# Mutating an antibody Fv against a peptidylprolyl isomerase

The target is a peptidylprolyl isomerase from Mesangiospermae, possibly a single domain of it.

Target: MGISPLMVMWLVAIHYYGRLAAKQGWRFDSTYDHKDETGEPIPFSFILGSGKVISGIESAVRSMKVGGLRRVIIPPSQGYQNTSQEPLPPNYFDRQRLFTTIFNPTRLANGEGATLGTVIFDIELVSLRHL

Starting Fv, numbered sequentially along each chain: VH: EVKLHQSGAELVNPGASVKISCKAPGYTSDADFIEWVKQRPGHGLEWIGEIFTGDSGTNYNEKFKDKATFTADTSSNTAYMQLSSLTSDDSAVYYCAKGFFSYWGQGTTVTVSS VL: DIELTQSPSSMYASLGERVTITCKASQDIKNYLNWFQQKPGKSPKTLIYHANKLADGVPSRFSGSGSGQDYSLIISSLEFEDMGIYYCLQTDKYPLTFGGGTKLELK

The predicted pose of the binder on its target:
């Protein structure tokens, strides 16, 4: 026994479609490509406020209702700050291309624009559950 | 042609550690993933893991998570792999690679004496 | 882990011959497969990425094909410099895994 004081925590599940603003809108990940044994898409789940998910997604979810759909344009400051922040594409190629694009200061300096690190998420709030 | 330069061959005692360096050319500043690969005679190639030089974030093959430790020094464009608690099974050629495996180091032979 | 089974483990071929090397994955890897060539005492060299895309500087006699679980590397007309060991690598899921290799020798 040794239970910390309980906090009110929300378990969030979303579907998403994530694209770079750069690379002509290349889709780097989508929950609709993550399927279970029956072929059903697996939603992405996280605890709101855990700090493991990019802050742009957390901000968007806080303003959504279950069943809602929203396109979020996430500036670099609210996007991926490191390679451990979720959601992460599951395969090697997509991770490599994502992070070598958004952490590339030489390409920003070469006029590829302020949008180089900007990500775009289409988010569906699937469920919201009090823990 | 971009080539990676690895540190030289190592002959070490069982139980020791070794640190292998992998240096990229100094004219690139872009962050990249550095892959580490093991090759033993008769055992082909094994992926050890990777490090992203932009944040030093690592991803290890579970087989090697207690054997290998990756670090990177962006100011010198050099990545490192430390192998610990060496045994004869660690005797191999170790490669680094970058750019989606487009560029490879020349390999570093590690020999663990019996 | 995804297993890659290469066939054959070794083979002999004549100059000018068409050579086919296969790589079978234990599950669908969605064309996330690379091919490498390794000559004795040298590092691997990337030939093909994403199943069928030719790497820069690789001669056009090399090509890749396949999908799902079954992939092939093809050398349309074997040259002396093509001898060595060929490996496939899947990049669909971590950990990355290599095939066991195919040794190609001149007949």
């Amino acid at each position: 026994m040794g239970i910390s004081p309980l906090m009110v925590m929300w378990l969030v599940a979303i579907h998403y479609y994530g694209r770079l603003a750069a690379k002509q809108g290349w889709r780097f990940d989508s929950t609709y490509d993550h399927k279970d044994e029956t072929g059903e898409p697996i939603p992405f789940s996280f605890i709101l406020g855990s700090g493991k998910v990019i802050s742009g997604i957390e901000s968007a979810v806080r303003s959504m209702k279950v069943g809602g759909l929203r396109r979020v344009i996430i500036p670099p400051s609210q996007g991926y700050q490191n390679t451990s922040q979720e959601p992460l594409p599951p395969n090697y190629f997509d991770r490599q291309r994502l992070f070598t694009t958004i952490f590339n200061p030489t390409r920003l300096a070469n006029g590829e624009g302020a949008t180089l690190g900007t990500v775009i998420f289409d988010i569906e709030l699937v469920s919201l559950r009090h823990l | 042609e971009v080539k990676l330069h690895q540190s030289g061959a190592e002959l070490v005692n069982p139980g020791a550690s070794v640190k292998i360096s992998c240096k990229a050319p100094g004219y690139t500043s872009d962050a990249d993933f550095i892959e580490w690969v093991k090759q033993r005679p008769g055992h082909g190639l094994e992926w050890i893991g990777e490090i992203f030089t932009g944040d030093s974030g690592t991803n290890y093959n579970e087989k090697f998570k207690d054997k290998a430790t990756f670090t990177a020094d962006t100011s010198s464009n050099t990545a490192y792999m430390q192998l610990s608690s060496l045994t004869s099974d660690d005797s191999a050629v170790y490669y680094c690679a970058k750019g989606f495996f487009s560029y490879w180091g020349q390999g570093t032979t590690v020999t663990v004496s019996s | 882990d995804i297993e890659l089974t290469q066939s054959p483990s070794s083979m002999y071929a004549s100059l000018g011959e068409r050579v086919t090397i296969t790589c079978k994955a234990s599950q669908d890897i969605k064309n996330y497969l690379n091919w490498f060539q390794q000559k004795p005492g040298k590092s691997p060299k990337t030939l093909i990425y994403h199943a069928n895309k030719l790497a820069d500087g690789v001669p056009s006699r090399f090509s890749g094909s396949g999908s799902g679980q079954d992939y092939s590397l093809i050398i349309s007309s074997l040259e002396f410099e093509d001898m060595g060991i060929y490996y496939c690598l899947q990049t669909d899921k971590y950990p990355l895994t290599f095939g066991g290799g195919t040794k190609l020798e001149l007949k």

All structures and outcomes here are a model's predictions, unverified by experiment.

## Mutant 1: VL p.Asp92Ala

In CDR-L3 of the starting design, our reference, VL Asp92 grazes target Pro90, Asn91 and Tyr92. Predicted affinity holds steady, and the mutation is not kept. Alanine still brushes Pro90 and Asn91, so the carboxylate seems to add little.

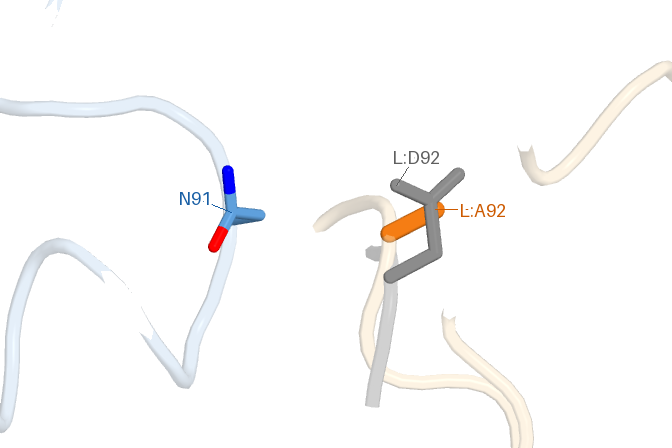
VL p.Asp92Ala beside target Asn91, with the old side chain gray, the new one orange and the target blue. Dashes in these pictures mark polar contacts in a single prediction; the text counts only contacts that most of the models share.

## Mutant 2: VH p.Phe52Met

VH Phe52, in CDR-H2, rests against target Thr83, Phe99 and Phe103. Computed binding goes down sharply, and the model cannot place the mutant reliably. Flexible methionine is probably a poor substitute for a flat ring among these aromatics.

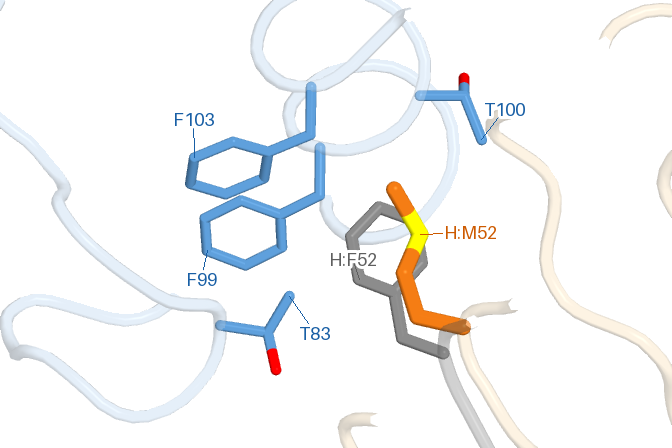
VH p.Phe52Met with target Thr83, Phe99, Thr100 and Phe103.

## Mutant 3: VH p.Phe33Asn

VH Phe33 of CDR-H1 lies against target Gln96 and Phe99. By the model, the mutant is far less likely to bind. Its pose is uncertain, but a small polar amide would plausibly leave this part of the target helix uncovered.

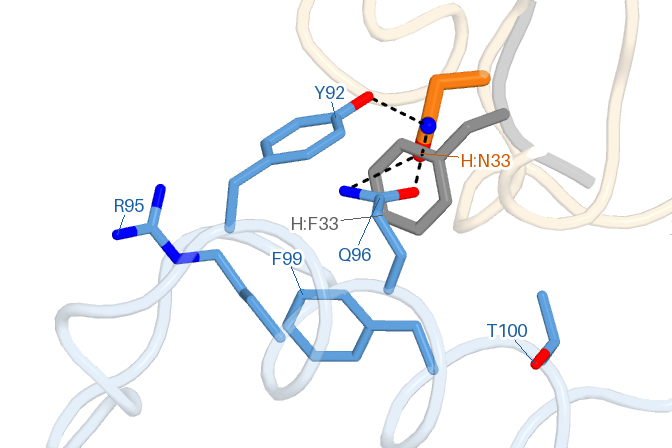
VH p.Phe33Asn with target Tyr92, Arg95, Gln96, Phe99 and Thr100.

## Mutant 4: VH p.Phe52Leu, VL p.Tyr32His and VL p.Asp92His

VH Phe52 meets target Thr83, Phe99 and Phe103, VL Tyr32 in CDR-L1 covers target Asn91 and Phe93, and VL Asp92 skims target Pro90 to Tyr92. Predicted affinity falls steeply, with no dependable pose. Packing may suffer on both chains, but this mutant cannot separate the causes.

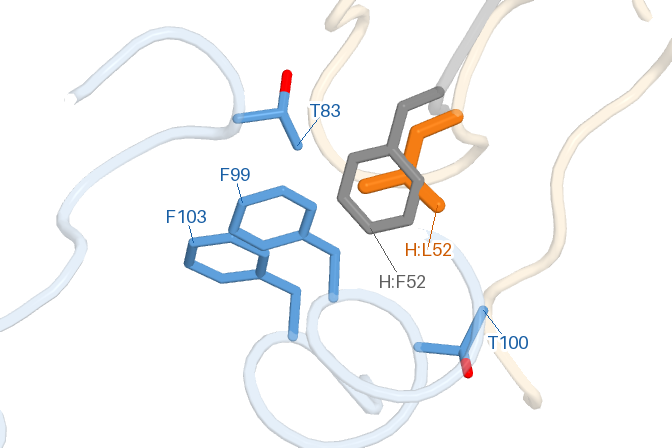
VH p.Phe52Leu with target Thr83, Phe99, Thr100 and Phe103.

## Mutant 5: VL p.Tyr94Leu

VL Tyr94, in CDR-L3, leans on target Tyr92 and Arg95. Predicted affinity is lower with leucine, and the binding mode is unclear. An aromatic face suits both a tyrosine and an arginine neighbor, which leucine may fail to match.

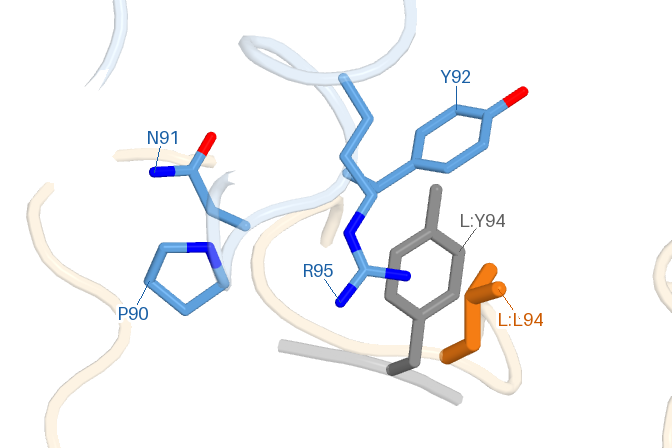
VL p.Tyr94Leu with target Pro90, Asn91, Tyr92 and Arg95.

## Mutant 6: VH p.Phe52Leu

This time only the ring facing target Thr83, Phe99 and Phe103 changes. Computed binding goes far down, again without a trustworthy pose. This mutation alone could therefore account for mutant 4. As with methionine, hydrophobicity without the ring's shape appears insufficient.

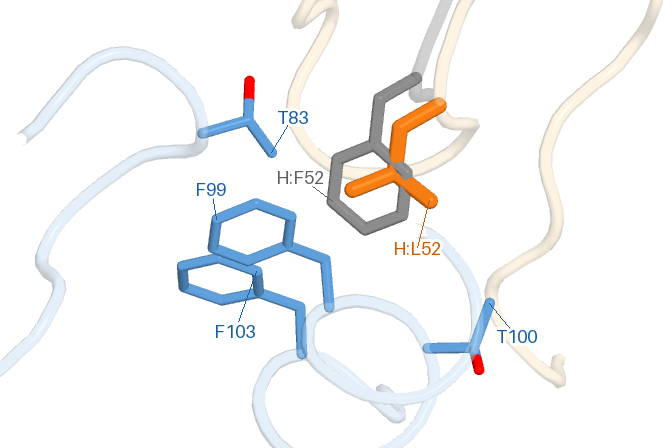
VH p.Phe52Leu alone, with target Thr83, Phe99, Thr100 and Phe103.

## Mutant 7: VH p.Phe100Arg

VH Phe100, in CDR-H3, contacts target Tyr92, Phe93 and Gln96. Predicted affinity rises, and this mutant becomes the reference. Arginine keeps the same partners, while VH Ala31 now reaches target Pro105 and VH Phe52 adds target Thr100. Removing a rigid ring may let neighboring loops settle closer.

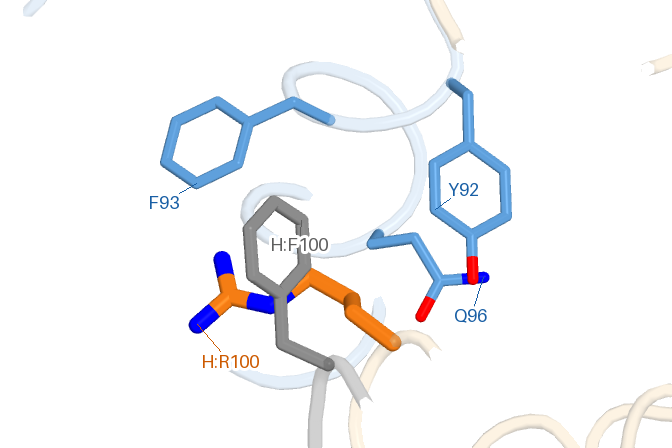
VH p.Phe100Arg with target Tyr92, Phe93 and Gln96.

## Mutant 8: VH p.Asp30Gln, VH p.Glu50Phe and VL p.Tyr94Asp

In the reference, VH Asp30 of CDR-H1 lightly touches target Asn104, Pro105 and Thr106. VH Glu50 of CDR-H2 hydrogen-bonds to target Gln96, and VL Tyr94 sits against target Tyr92 and Arg95. The model rates this mutant much less likely to bind and settles on no pose. Crowding at VH 50 and the missing VL ring are both possible causes.

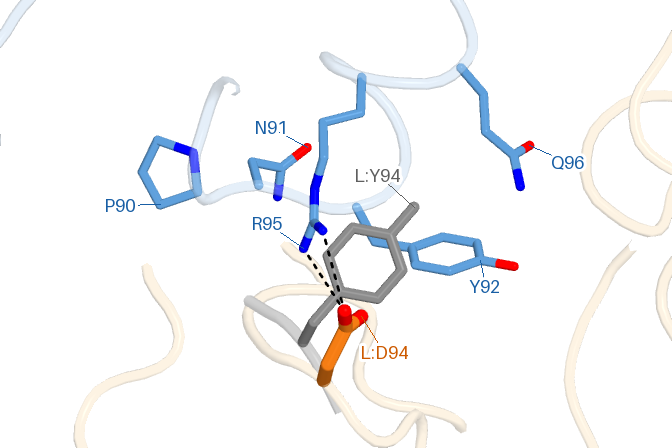
VL p.Tyr94Asp with target Pro90, Asn91, Tyr92, Arg95 and Gln96.

## Mutant 9: VH p.Gly54Phe

VH Gly54, in CDR-H2, makes no lasting contact with the target. With phenylalanine, computed binding goes up, and the mutation joins VH Arg100 in the reference. The ring lies against target Phe103 and Leu108, probably burying a hydrophobic patch that glycine cannot reach.

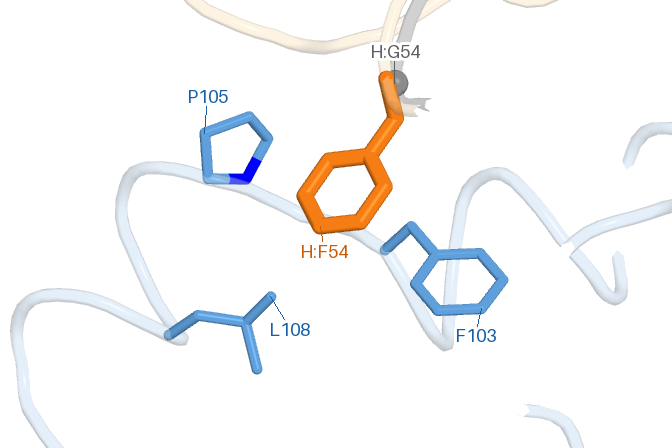
VH p.Gly54Phe with target Phe103, Pro105 and Leu108.

## Mutant 10: VH p.Asp30Glu

VH Asp30 only skirts target Asn104, Pro105 and Thr106. Predicted affinity is essentially unchanged, so the reference stands. Glutamate just brushes Pro105, which VH Phe54 now also contacts. The acid's length seems unimportant at this edge.

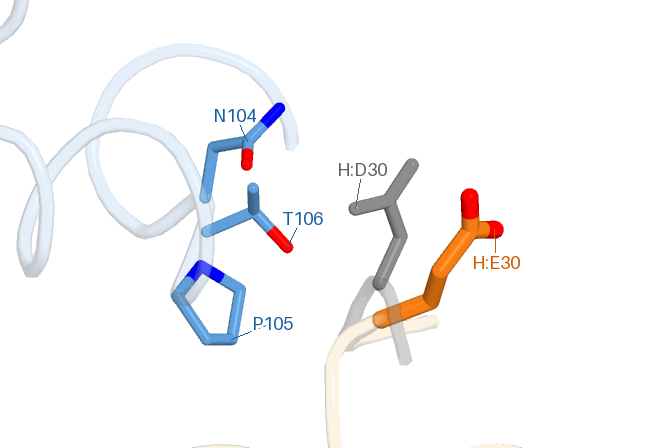
VH p.Asp30Glu with target Asn104, Pro105 and Thr106.

## Mutant 11: VH p.Phe54Val

VH Phe54 spans target Phe103 and Leu108. Valine makes predicted affinity fall. It keeps Phe103 but loses Leu108, and VH Phe52 slips off target Thr100. The side chain is probably too short to cover the patch.

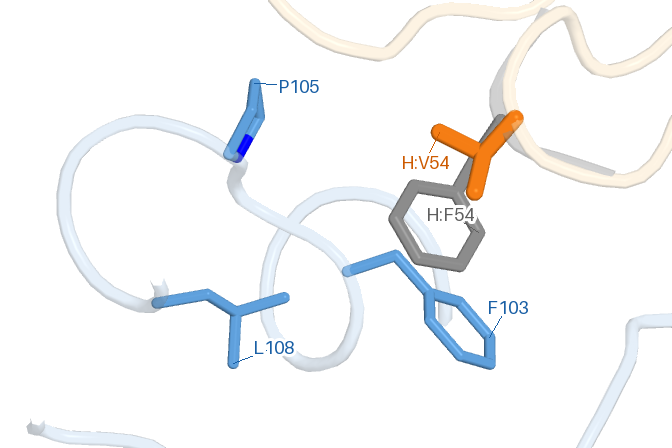
VH p.Phe54Val with target Phe103, Pro105 and Leu108.

## Mutant 12: VH p.Glu50Leu

VH Glu50 forms a hydrogen bond with target Gln96. Predicted affinity is much lower, and no reliable pose emerges. Together with mutant 8, this suggests that hydrophobic side chains fit badly in this polar spot.

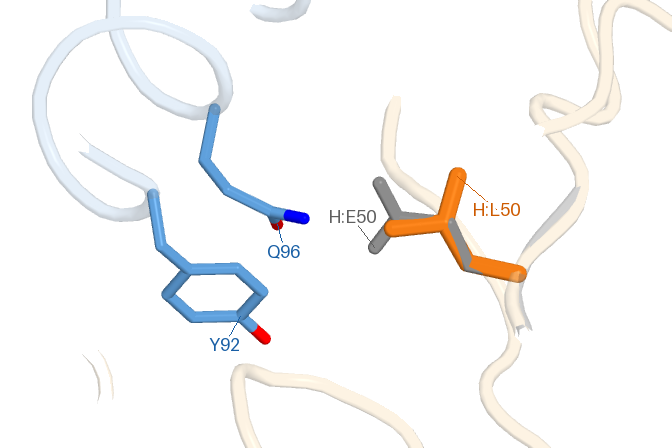
VH p.Glu50Leu, laid onto the earlier design's pose, with target Tyr92 and Gln96.

## Mutant 13: VH p.Phe54Tyr

The ring covering target Phe103 and Leu108 gains a hydroxyl. Computed binding stays level, and phenylalanine is retained. Tyrosine keeps those contacts and adds target Pro105, suggesting that the ring does the work and the hydroxyl is merely tolerated.

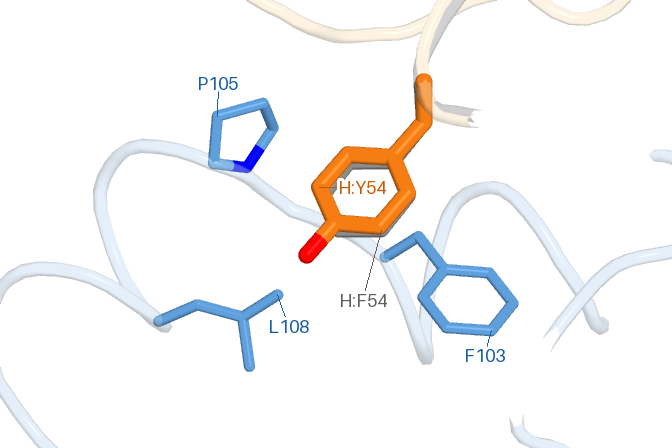
VH p.Phe54Tyr with target Phe103, Pro105 and Leu108.

## Mutant 14: VL p.Tyr94Trp

VL Tyr94 borders target Tyr92 and Arg95. Tryptophan leaves the Fv less likely to bind, by the model. It keeps both partners and extends to target Pro90 and Asn91, so the contacts do not explain the loss. Given the leucine result, the site may prefer tyrosine's particular size and shape.

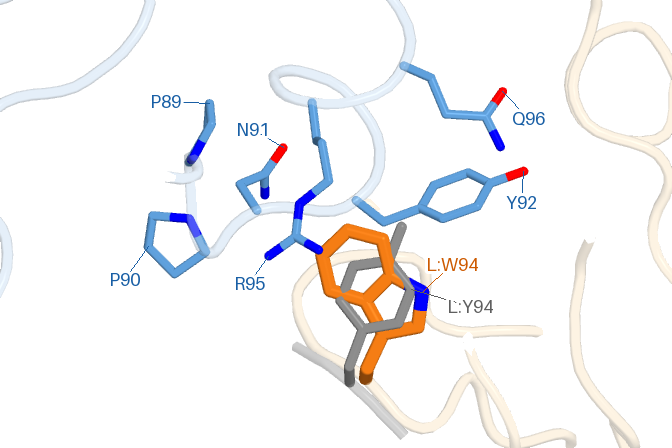
VL p.Tyr94Trp with target Pro89, Pro90, Asn91, Tyr92, Arg95 and Gln96.

## Mutant 15: VH p.Ser29Lys, VL p.Tyr32Lys and VL p.Asp92Ala

VH Ser29 of CDR-H1 grazes target Pro105 and Thr106, VL Tyr32 covers target Asn91 and Phe93, and VL Asp92 hydrogen-bonds to Asn91 in this reference. Predicted affinity hardly moves, and the set is not adopted. VH Lys29 makes the same faint contacts as serine, VL Lys32 just reaches Asn91, and VL Ala92 brushes target Pro90 and Asn91. VL Thr91 picks up Phe93, perhaps offsetting the lost ring and hydrogen bonding.

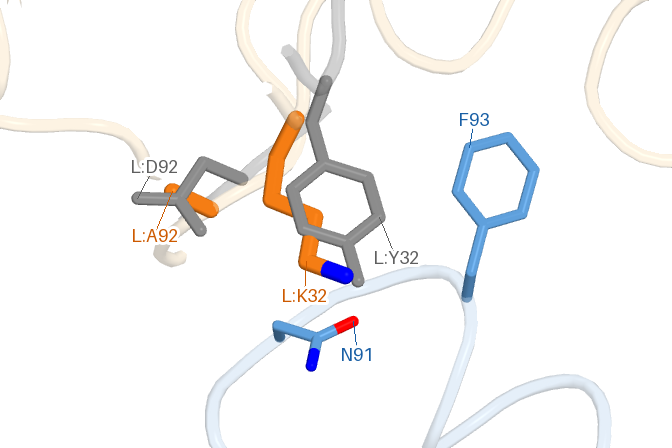
VL p.Asp92Ala and VL p.Tyr32Lys with target Asn91 and Phe93.

## Mutant 16: VH p.Ser29Gly, VH p.Phe52Gly and VL p.Tyr32Asn

VH Ser29 skims target Pro105 and Thr106, VH Phe52 contacts target Thr83, Phe99, Thr100 and Phe103, and VL Tyr32 meets target Asn91 and Phe93. Computed binding goes down. Neither glycine holds a contact, and VL Asn32 only brushes Asn91.

VH Phe33 and Phe54 take up target Thr83, perhaps partly filling the gap, but Phe54 leaves target Leu108. VH Ala31 trades target Pro105 for Thr100, and VH Glu35 loses a hydrogen bond to target Gln96. Earlier mutants make the missing VH Phe52 the likeliest cause, though it is not isolated here.

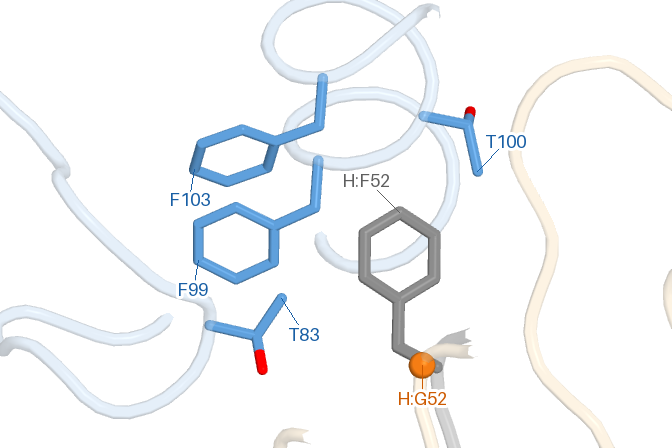
VH p.Phe52Gly with target Thr83, Phe99, Thr100 and Phe103.

## Mutant 17: VH p.Arg100Gly, VL p.Tyr32Lys and VL p.Asp92Ala

VH Arg100 lies along target Tyr92, Phe93 and Gln96, VL Tyr32 covers target Asn91 and Phe93, and VL Asp92 hydrogen-bonds to Asn91. Predicted affinity is higher, and all three mutations are kept.

VH Gly100 only grazes arginine's former partners, VL Lys32 rests on Asn91, and VL Ala92 brushes target Pro90 and Asn91. VL His50 and Thr91 close in on Phe93. VH Asp32 replaces VH Glu35 and Glu50 in hydrogen-bonding to Gln96, while VH Phe33 loses contact with target Thr100.

The same VL pair appears in the neutral mutant 15, which points toward glycine making room around the target helix. That mutant also carries VH Lys29, however, so the credit remains uncertain.

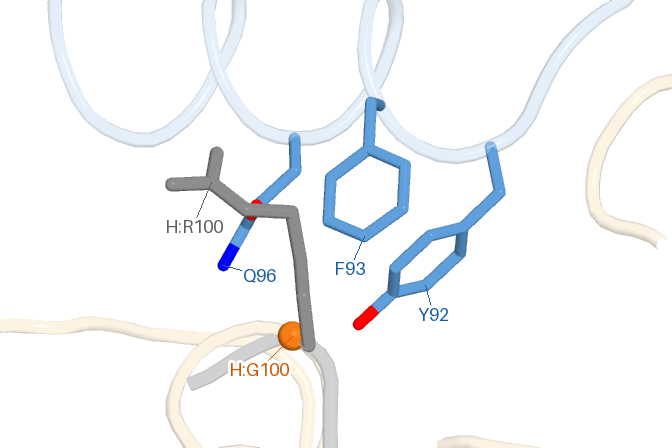
VH p.Arg100Gly with target Tyr92, Phe93 and Gln96.

## The final design

Mutant 17 is the best overall, with a confidently modelled interface and far higher predicted affinity than the start. Its net changes are VH p.Gly54Phe, VH p.Phe100Gly, VL p.Tyr32Lys and VL p.Asp92Ala.

Final Fv: VH: EVKLHQSGAELVNPGASVKISCKAPGYTSDADFIEWVKQRPGHGLEWIGEIFTFDSGTNYNEKFKDKATFTADTSSNTAYMQLSSLTSDDSAVYYCAKGGFSYWGQGTTVTVSS VL: DIELTQSPSSMYASLGERVTITCKASQDIKNKLNWFQQKPGKSPKTLIYHANKLADGVPSRFSGSGSGQDYSLIISSLEFEDMGIYYCLQTAKYPLTFGGGTKLELK

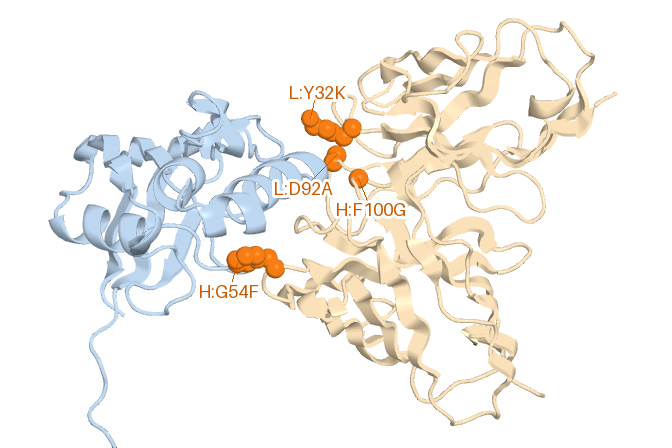
The final complex, with the target pale blue, the Fv pale orange and side chains that differ from the start as orange spheres.

## What this target wants from a binder

The predictions favor aromatic cover over the target's hydrophobic surface: VH Phe33 on Gln96 and Phe99, VH Phe52 on Thr83, Phe99, Thr100 and Phe103, and phenylalanine or tyrosine at VH 54 on Phe103 and Leu108. They also favor VL Tyr94 against target Tyr92 and Arg95.

Target Tyr92 is further surrounded by VH Glu35, VH Phe101, VL Thr91 and VL Leu96, with hydrogen bonds from Glu35 and the Thr91 backbone. VH Asp55 hydrogen-bonds to target Thr83, and VH Asp32 to target Gln96. None of these binder positions is mutated here, so their importance is inferred from the structure alone.

At VH 100, the model prefers arginine to phenylalanine, and glycine does best alongside VL Lys32 and Ala92. VH 29, VH 30, VL 32 and VL 92 appear more tolerant. The predictions argue against losing the ring at VH 33, 52 or 54, exchanging VL Tyr94 for leucine or tryptophan, and making VH Glu50 hydrophobic, even though its bond to target Gln96 seems dispensable.